User: What is the target?

Model: It is a DUF1918 domain-containing protein from Actinomycetota, possibly just one domain of it. The site is mainly beta strands with neighboring loops.

User: The target sequence is: MRATVGDQILVHGDTVGHHDRRGEVLEVRGNEGEPPYLVRFEDGHTGLVVPGPDAIVVPAQRGS

The starting antibody Fv is: VH: QVQLVQSGAEVKKPGASVKLSCKASGYNFTVGLVHWVRQAPGQSLEWLGWILFRTGDTQYSQKFQDRVTITRDTSARTSYMELSSLRSGDTAVYFCARDGLGLVTGGFAYWGKGTLVTVSS VL: DIQMTQSPDSLAVSLGERATINCKSSQSLYSDWEGRNLLAWYQQKPGQPPKVLIYWASKRASGVPDRFSASGSGTDFTLTISSLQAADVAVYYCHQDGSGQITFGQGTKVEIK

Predicted structure:
């Protein structure tokens, strides 16, 4: 998985509720865009995450 | 070793502003958040906000958002906190603080010694 | 904002005895993303900045003696000093980072009886 600052990390909801979880990448702590990421979650708190294999990177929209 | 070196004590009149500094040393200081927290005499701690040092992104306490501005200067390795429209209730020790270098998000492992700001008429 | 309420406000304990401090939050501090409760405990002595004792409700910070332990989940949290020493006389604060608005408890002063 590779991400850059400003990207979103999406995690599919579990079997309960099927809620996607979103976090904005504030900082990339790994090499070459790899985890861990410092993420700001939708509720405003920040956390350091290593997303699971089912997580999706949504690139930030720049100049498009 | 991680150090957060804060500016010296300030005495201000009501209505003035104060700008405090917090200089990081001893490691790659560009990683993670710098938090600002204050403590009035005999009172609990109050969080003012954070700045992401690398990007300058900020998040402020709702209580203080109209009066607080947090900035940084990357070349000086320093974060600044400015509080405007001071009143006597703003008399406090102001700390800068950081989490555990990117491995811990729920606690502040590193603290400056604090800067006393006294607001008196 | 998440309110953090500590009890008791002050506590006097004999040397070598157990001290217990409680912290309640007005909302759950459990994070699905991180799989943990976003609560920390701090010790503060006069004239000093706070010193973190516990992260994530139960993980002891580096260099913190084994007599400090903590437990709890959701909204109810406990800090325990199993055998109080003179060096443990301080004010203790809980701290939540479970929302975008960080808040602290009002503090618990621990003294020797």
């Amino acid at each position: 998985m590779r991400a850059t600052v400003g990207d979103q990390i999406l995690v599919h909801g579990d079997t309960v509720g099927h809620h996607d979880r979103r976090g904005e990448v504030l900082e990339v702590r790994g090499n070459e865009g790899e985890p861990p990421y410092l993420v700001r979650f939708e509720d405003g708190h920040t956390g350091l995450v290593v997303p699971g294999p089912d997580a999706i990177v949504v690139p930030a929209q720049r100049g498009s | 070793q991680v150090q957060l070196v804060q500016s010296g004590a300030e005495v201000k009149k009501p209505g003035a502003s104060v700008k405090l500094s917090c200089k990081a040393s001893g490691y790659n200081f560009t990683v993670g958040l710098v938090h600002w927290v204050r403590q009035a005499p005999g009172q609990s701690l109050e969080w003012l906000g954070w700045i992401l040092f690398r990007t300058g992104d900020t998040q402020y306490s709702q209580k203080f958002q109209d009066r607080v501005t947090i900035t940084r200067d990357t070349s000086a390795r320093t974060s600044y906190m400015e509080l405007s429209s001071l009143r006597s209730g703003d008399t406090a020790v102001y700390f800068c603080a950081r989490d555990g270098l990117g491995l811990v998000t729920g606690g502040f492992a590193y603290w400056g010694k604090g800067t006393l700001v006294t607001v008196s008429s | 904002d998440i309110q953090m309420t500590q009890s008791p406000d002050s506590l006097a304990v004999s040397l070598g005895e157990r001290a217990t401090i409680n912290c309640k939050s007005s909302q759950s501090l459990y994070s699905d993303w991180e799989g943990r409760n976003l609560l920390a405990w701090y010790q503060q002595k006069p004239g000093q900045p706070p010193k973190v004792l516990i992260y994530w409700a139960s993980k002891r910070a580096s260099g913190v003696p084994d007599r400090f332990s903590a437990s709890g989940s959701g909204t109810d949290f406990t800090l325990t000093i199993s055998s109080l020493q003179a060096a443990d006389v301080a004010v203790y604060y809980c701290h939540q980072d479970g929302s975008g608005q960080i808040t602290f408890g009002q503090g618990t002063k621990v003294e020797i009886k």

How should I read your answers?

Model: Structures and binding outcomes are all computed predictions, not measurements. Antibody residues are marked HC (heavy chain) or LC (light chain) and numbered sequentially along each chain; unmarked residues are the target's. Each mutant is compared with the parent, the best design so far.

User: What does HC leucine 101 to glutamate do?

Model: Predicted binding is about the same, so the parent stays. This CDR-H3 leucine only grazes Arg29, and the glutamate finds no steady partner, so little seems to be at stake.

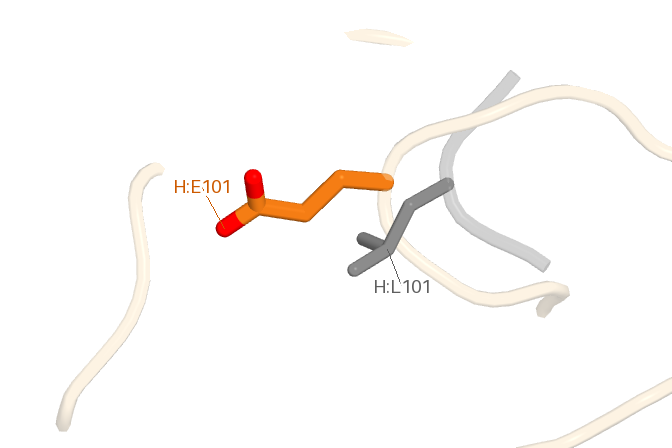
HC leucine 101 to glutamate, with the old side chain gray and the new orange; target residues, blue in these close-ups, are too distant to appear. In every panel, a dashed line is a polar contact in that particular model; only those that persist from model to model count as bonds in the text.

User: And HC aspartate 57 to glutamate, HC leucine 101 to glutamate and LC aspartate 32 to glutamate?

Model: The set is predicted to be tolerated, without gain, and is not kept. In CDR-H2, HC Glu57 forms a salt bridge with Arg40 but nears the like-charged Glu24. In CDR-L1, LC Glu32 trades a salt bridge with Arg21 for hydrogen bonding and packing with His18. HC Glu101 again has no partner. Gains and losses may cancel.

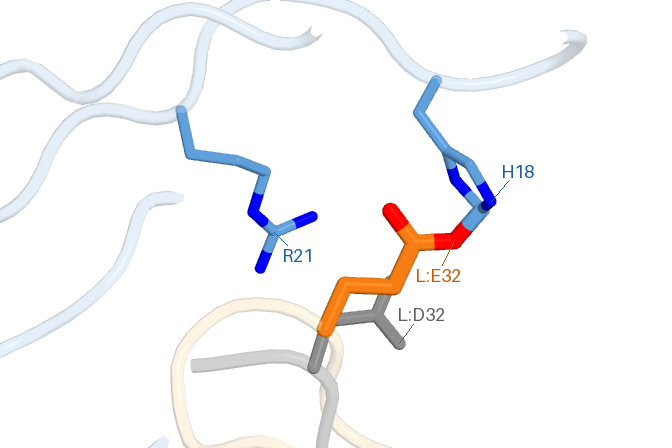
LC aspartate 32 to glutamate, with target His18 and Arg21.

User: What about HC leucine 52 to tyrosine, HC arginine 54 to valine and HC glycine 102 to methionine?

Model: Predicted affinity decreases sharply, and the parent stays. In the parent, HC Leu52 of CDR-H2 rests against Leu26 and Glu27, while the other two sit at the margins. A bulkier tyrosine might not fit, but the mutant has no reliably modeled pose to check.

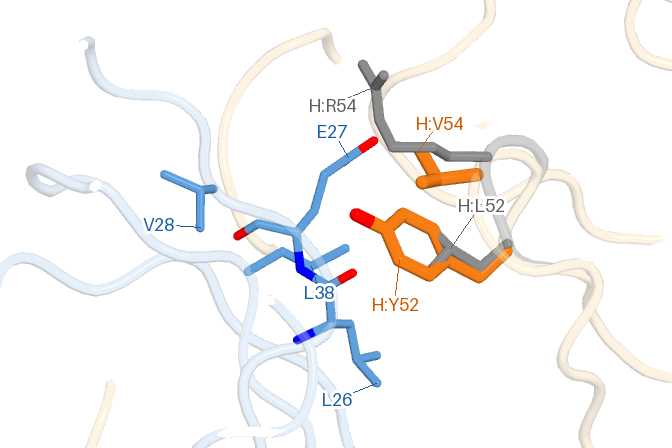
HC leucine 52 to tyrosine and HC arginine 54 to valine, overlaid on the parent's pose near target Leu26, Glu27 and Leu38.

User: How about HC valine 31 to lysine, HC tryptophan 50 to glycine and LC aspartate 97 to glutamine?

Model: These are expected to reduce affinity greatly and are dropped. No dependable pose emerges. Lysine would put positive charge where HC Val31 of CDR-H1 meets Arg29, and glycine removes the CDR-H2 ring covering Thr46. Either could hurt; LC Asp97 only brushes His45.

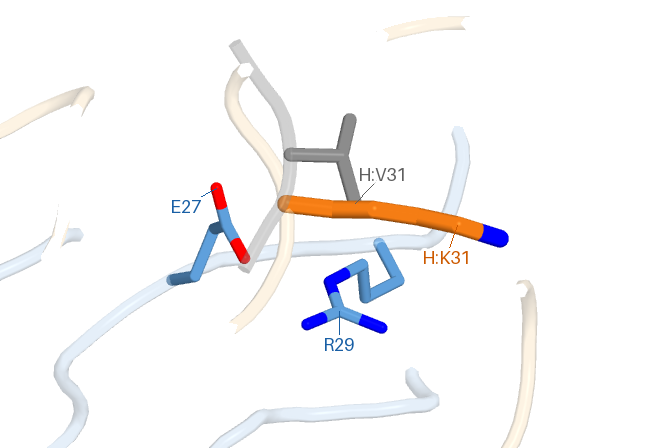
HC valine 31 to lysine, overlaid on the parent's pose near target Glu27 and Arg29.

User: What happens with HC threonine 105 to serine, LC aspartate 97 to leucine and LC glycine 98 to alanine?

Model: Predicted binding is stronger, and this becomes the parent. HC Ser105 in CDR-H3 gives up packing against Gly47 and skims Thr46. Both CDR-L3 positions stay in light contact with His45. Elsewhere, LC Asp32 gains a hydrogen bond to His18, and HC Asp57 approaches Glu24. The interface may settle differently, but the contacts single out no change.

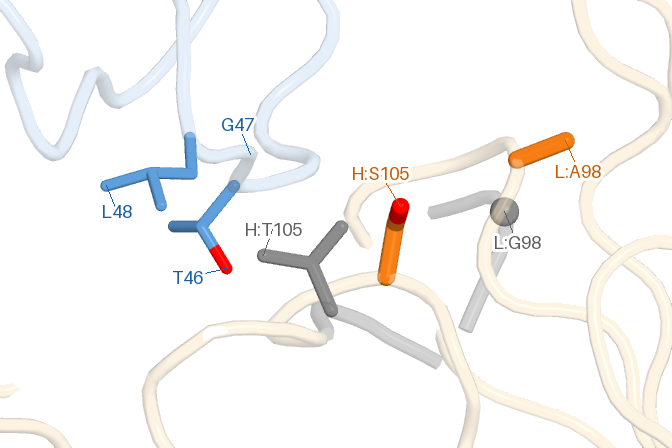
HC threonine 105 to serine and LC glycine 98 to alanine, with target Thr46, Gly47 and Leu48.

User: And HC aspartate 57 to glutamate alone?

Model: It is expected to enhance affinity and is carried forward. In this background, both acids pair with Arg40 and lie near Glu24. With glutamate, however, HC Gln59 gains a hydrogen bond to Arg40, while HC Trp50 loses its packing there. The longer side chain may allow a better polar arrangement around the arginine.

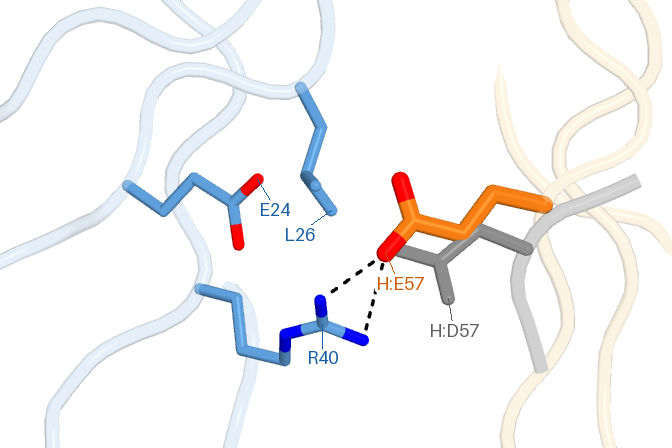
HC aspartate 57 to glutamate, with target Glu24, Leu26 and Arg40.

User: What about HC glycine 100 to asparagine, HC glycine 102 to glutamate and LC aspartate 32 to glutamate?

Model: Predicted affinity increases, giving a new parent. LC Glu32 hydrogen-bonds to His18 and packs against it, where the aspartate had a backbone hydrogen bond with Arg21. In CDR-H3, HC Asn100 has no steady target contact and HC Glu102 only grazes Leu48. Replacing glycines might stiffen that loop, but credit cannot be divided.

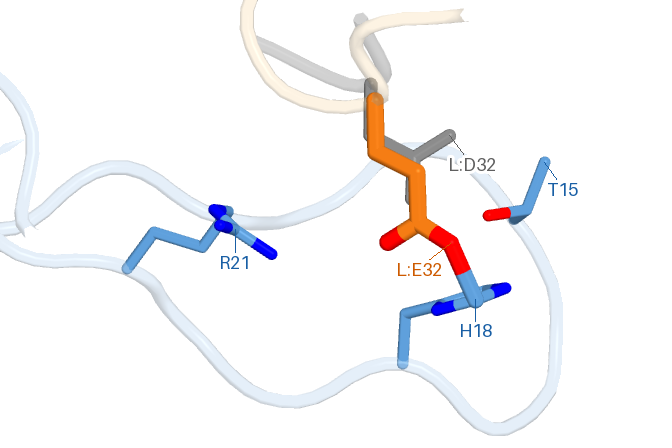
LC aspartate 32 to glutamate, with target Thr15, His18 and Arg21.

User: How do HC leucine 52 to alanine, HC glutamate 57 to arginine and LC serine 99 to threonine fare?

Model: They are predicted to be severely damaging and are discarded. The pose is uncertain, but alanine would offer less surface to Leu26, and arginine would face Arg40 with like charge in place of a salt bridge. LC Ser99 in CDR-L3 is peripheral in the parent.

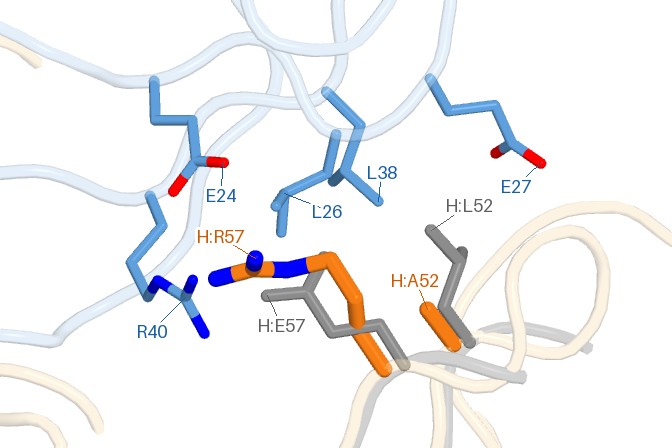
HC glutamate 57 to arginine and HC leucine 52 to alanine, overlaid on the parent's pose near target Glu24, Leu26 and Arg40.

User: And HC leucine 33 to isoleucine, HC leucine 52 to glutamine and LC serine 99 to glycine?

Model: Predicted binding is far weaker, with no trustworthy pose, so the parent stands. HC Leu33 in CDR-H1 lies against Leu38 and Thr46, where isoleucine's different branching may fit poorly. Glutamine would bring a polar group to Leu26, and glycine could loosen CDR-L3. Every mutant replacing HC Leu52 fares badly in the predictions, though always alongside other changes.

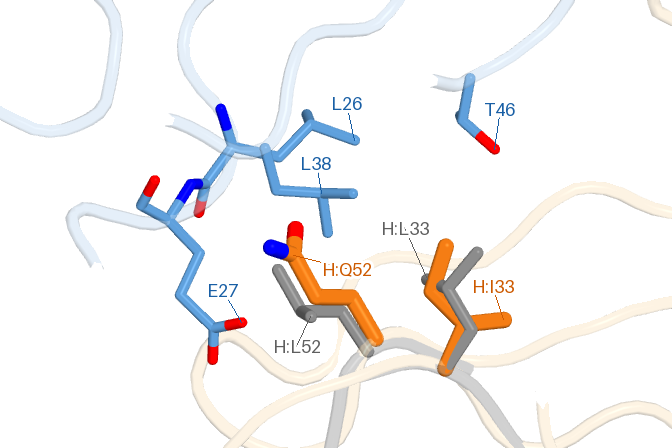
HC leucine 52 to glutamine and HC leucine 33 to isoleucine, overlaid on the parent's pose near target Leu26, Leu38 and Thr46.

User: What about HC glutamate 57 to methionine, HC leucine 101 to glutamate and LC tryptophan 33 to methionine?

Model: This combination is predicted to diminish binding greatly and is not kept. HC Met57 touches Leu26 but forfeits the Arg40 salt bridge. In CDR-L1, LC Trp33 spans Ile9, Val11, Arg21, Arg22, Phe41 and Val49; methionine retains only Val11, Arg21 and Phe41. Both losses plausibly matter, whereas HC Glu101 preserves the leucine's backbone hydrogen bond to Arg29.

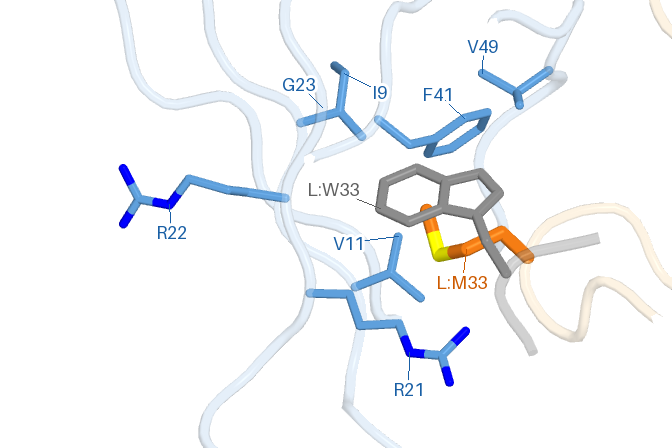
LC tryptophan 33 to methionine, with target Ile9, Val11, Arg21, Phe41 and Val49.

User: How about HC glycine 32 to serine, HC threonine 58 to phenylalanine and LC serine 31 to valine?

Model: Predicted affinity decreases steeply, and the parent remains. HC Gly32 in CDR-H1 makes a backbone hydrogen bond to Glu27, which an added side chain might disturb. The other two only skim Arg40 and His45, respectively. Without a credible pose, the cause stays open.

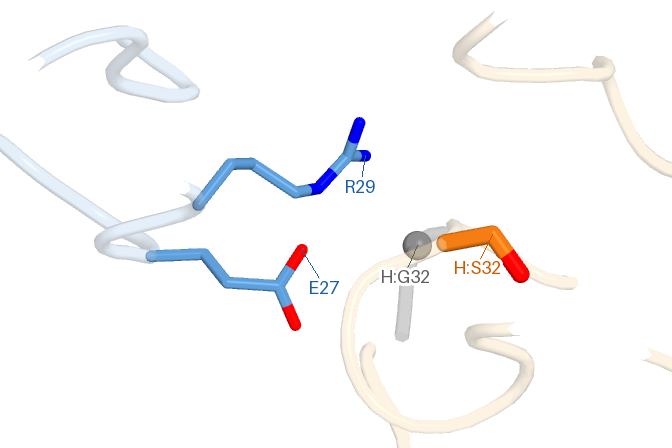
HC glycine 32 to serine, overlaid on the parent's pose near target Glu27 and Arg29.

User: And LC arginine 36 to lysine, LC leucine 38 to valine and LC isoleucine 102 to glutamine?

Model: Together they are predicted to boost binding, and this becomes the parent. LC Val38 in CDR-L1 makes less contact with His45 than leucine does, and the other two positions have no steady target contact before or after. Nearby, LC Glu32 gains a salt bridge with Arg21, and LC Glu34 packs against Phe41. The benefit may come indirectly, through how CDR-L1 sits.

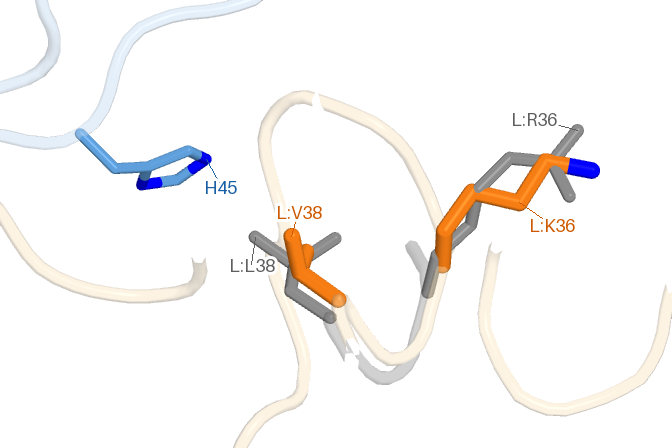
LC leucine 38 to valine and LC arginine 36 to lysine, with target His45.

User: What does HC serine 105 to threonine do?

Model: The reversal is expected to reduce affinity, so serine stays. Both residues lightly touch His45, Thr46 and Gly47, but with threonine, LC Trp33 loses Ile9 and LC Glu34 loses Phe41. The extra methyl group may nudge CDR-L1 off its seat.

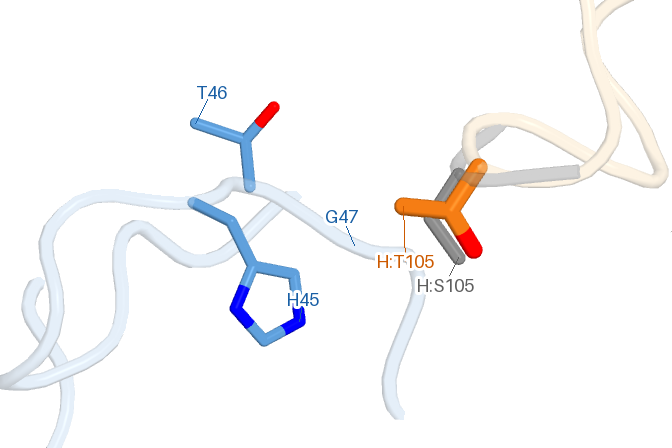
HC serine 105 to threonine, with target His45, Thr46 and Gly47.

User: And LC tryptophan 33 to glutamate?

Model: Predicted binding is weaker, so tryptophan stays. Glutamate forms a salt bridge with Arg21 and still meets Phe41, but abandons Ile9, Val11, Arg22 and Val49, while other contacts shift. A charge pair apparently cannot replace a broad ring on this largely hydrophobic patch, consistent with methionine's poorer coverage.

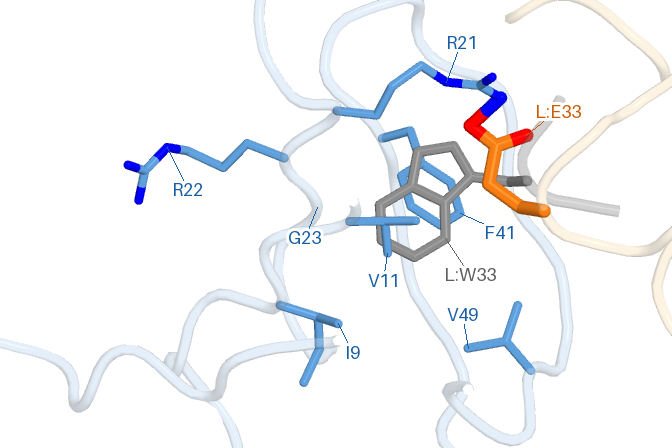
LC tryptophan 33 to glutamate, with target Ile9, Val11, Arg21, Phe41 and Val49.

User: What about HC valine 104 to threonine?

Model: Predicted affinity is essentially unchanged, and the parent is retained. This CDR-H3 valine lies against Leu38, Gly47 and Leu48. The similarly shaped but polar threonine keeps only Leu48, suggesting the other contacts contribute little.

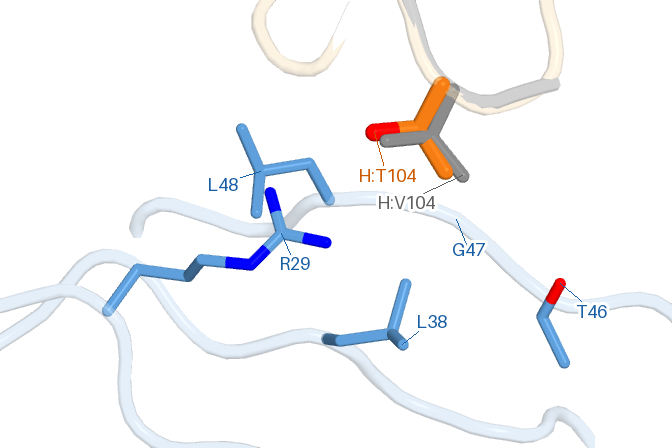
HC valine 104 to threonine, with target Leu38, Gly47 and Leu48.

User: Which design is best overall?

Model: It is the current parent, with a confidently modeled interface and far stronger predicted binding than the start. It carries HC Glu57, Asn100, Glu102 and Ser105, and LC Glu32, Lys36, Val38, Leu97, Ala98 and Gln102.

Its sequence is: VH: QVQLVQSGAEVKKPGASVKLSCKASGYNFTVGLVHWVRQAPGQSLEWLGWILFRTGETQYSQKFQDRVTITRDTSARTSYMELSSLRSGDTAVYFCARDNLELVSGGFAYWGKGTLVTVSS VL: DIQMTQSPDSLAVSLGERATINCKSSQSLYSEWEGKNVLAWYQQKPGQPPKVLIYWASKRASGVPDRFSASGSGTDFTLTISSLQAADVAVYYCHQLASGQQTFGQGTKVEIK

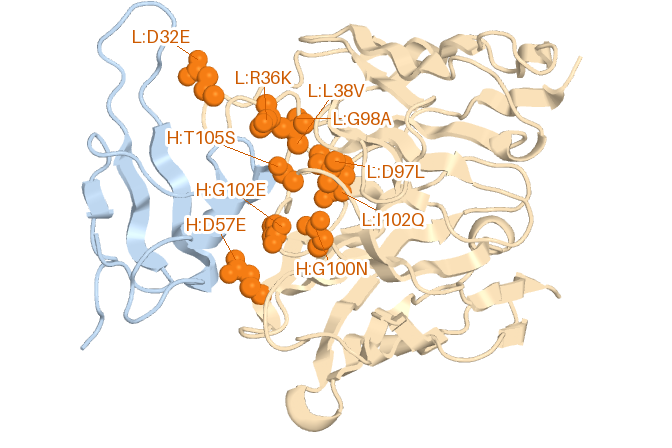
The final complex, with the target pale blue, the binder pale orange and side chains that differ from the start as orange spheres.

User: What does this target want from a binder?

Model: The predictions favor a broad aromatic at LC Trp33, covering the patch around Val11 and Phe41, flanked by LC Glu32 pairing with Arg21 and LC Glu34 hydrogen-bonding to His45. They also favor HC Glu57 and HC Gln59 around Arg40, and the small HC Ser105 beside Thr46.

On evidence from combined changes only, they favor keeping hydrophobic HC Leu33, Trp50 and Leu52 against Leu38, Thr46 and Leu26, and HC Gly32 by Glu27. HC positions 101 and 104 appear more forgiving.

They argue against replacing the LC Trp33 ring or enlarging HC Ser105 and, less certainly, against losing the acid facing Arg40 or placing positive charge beside Arg29.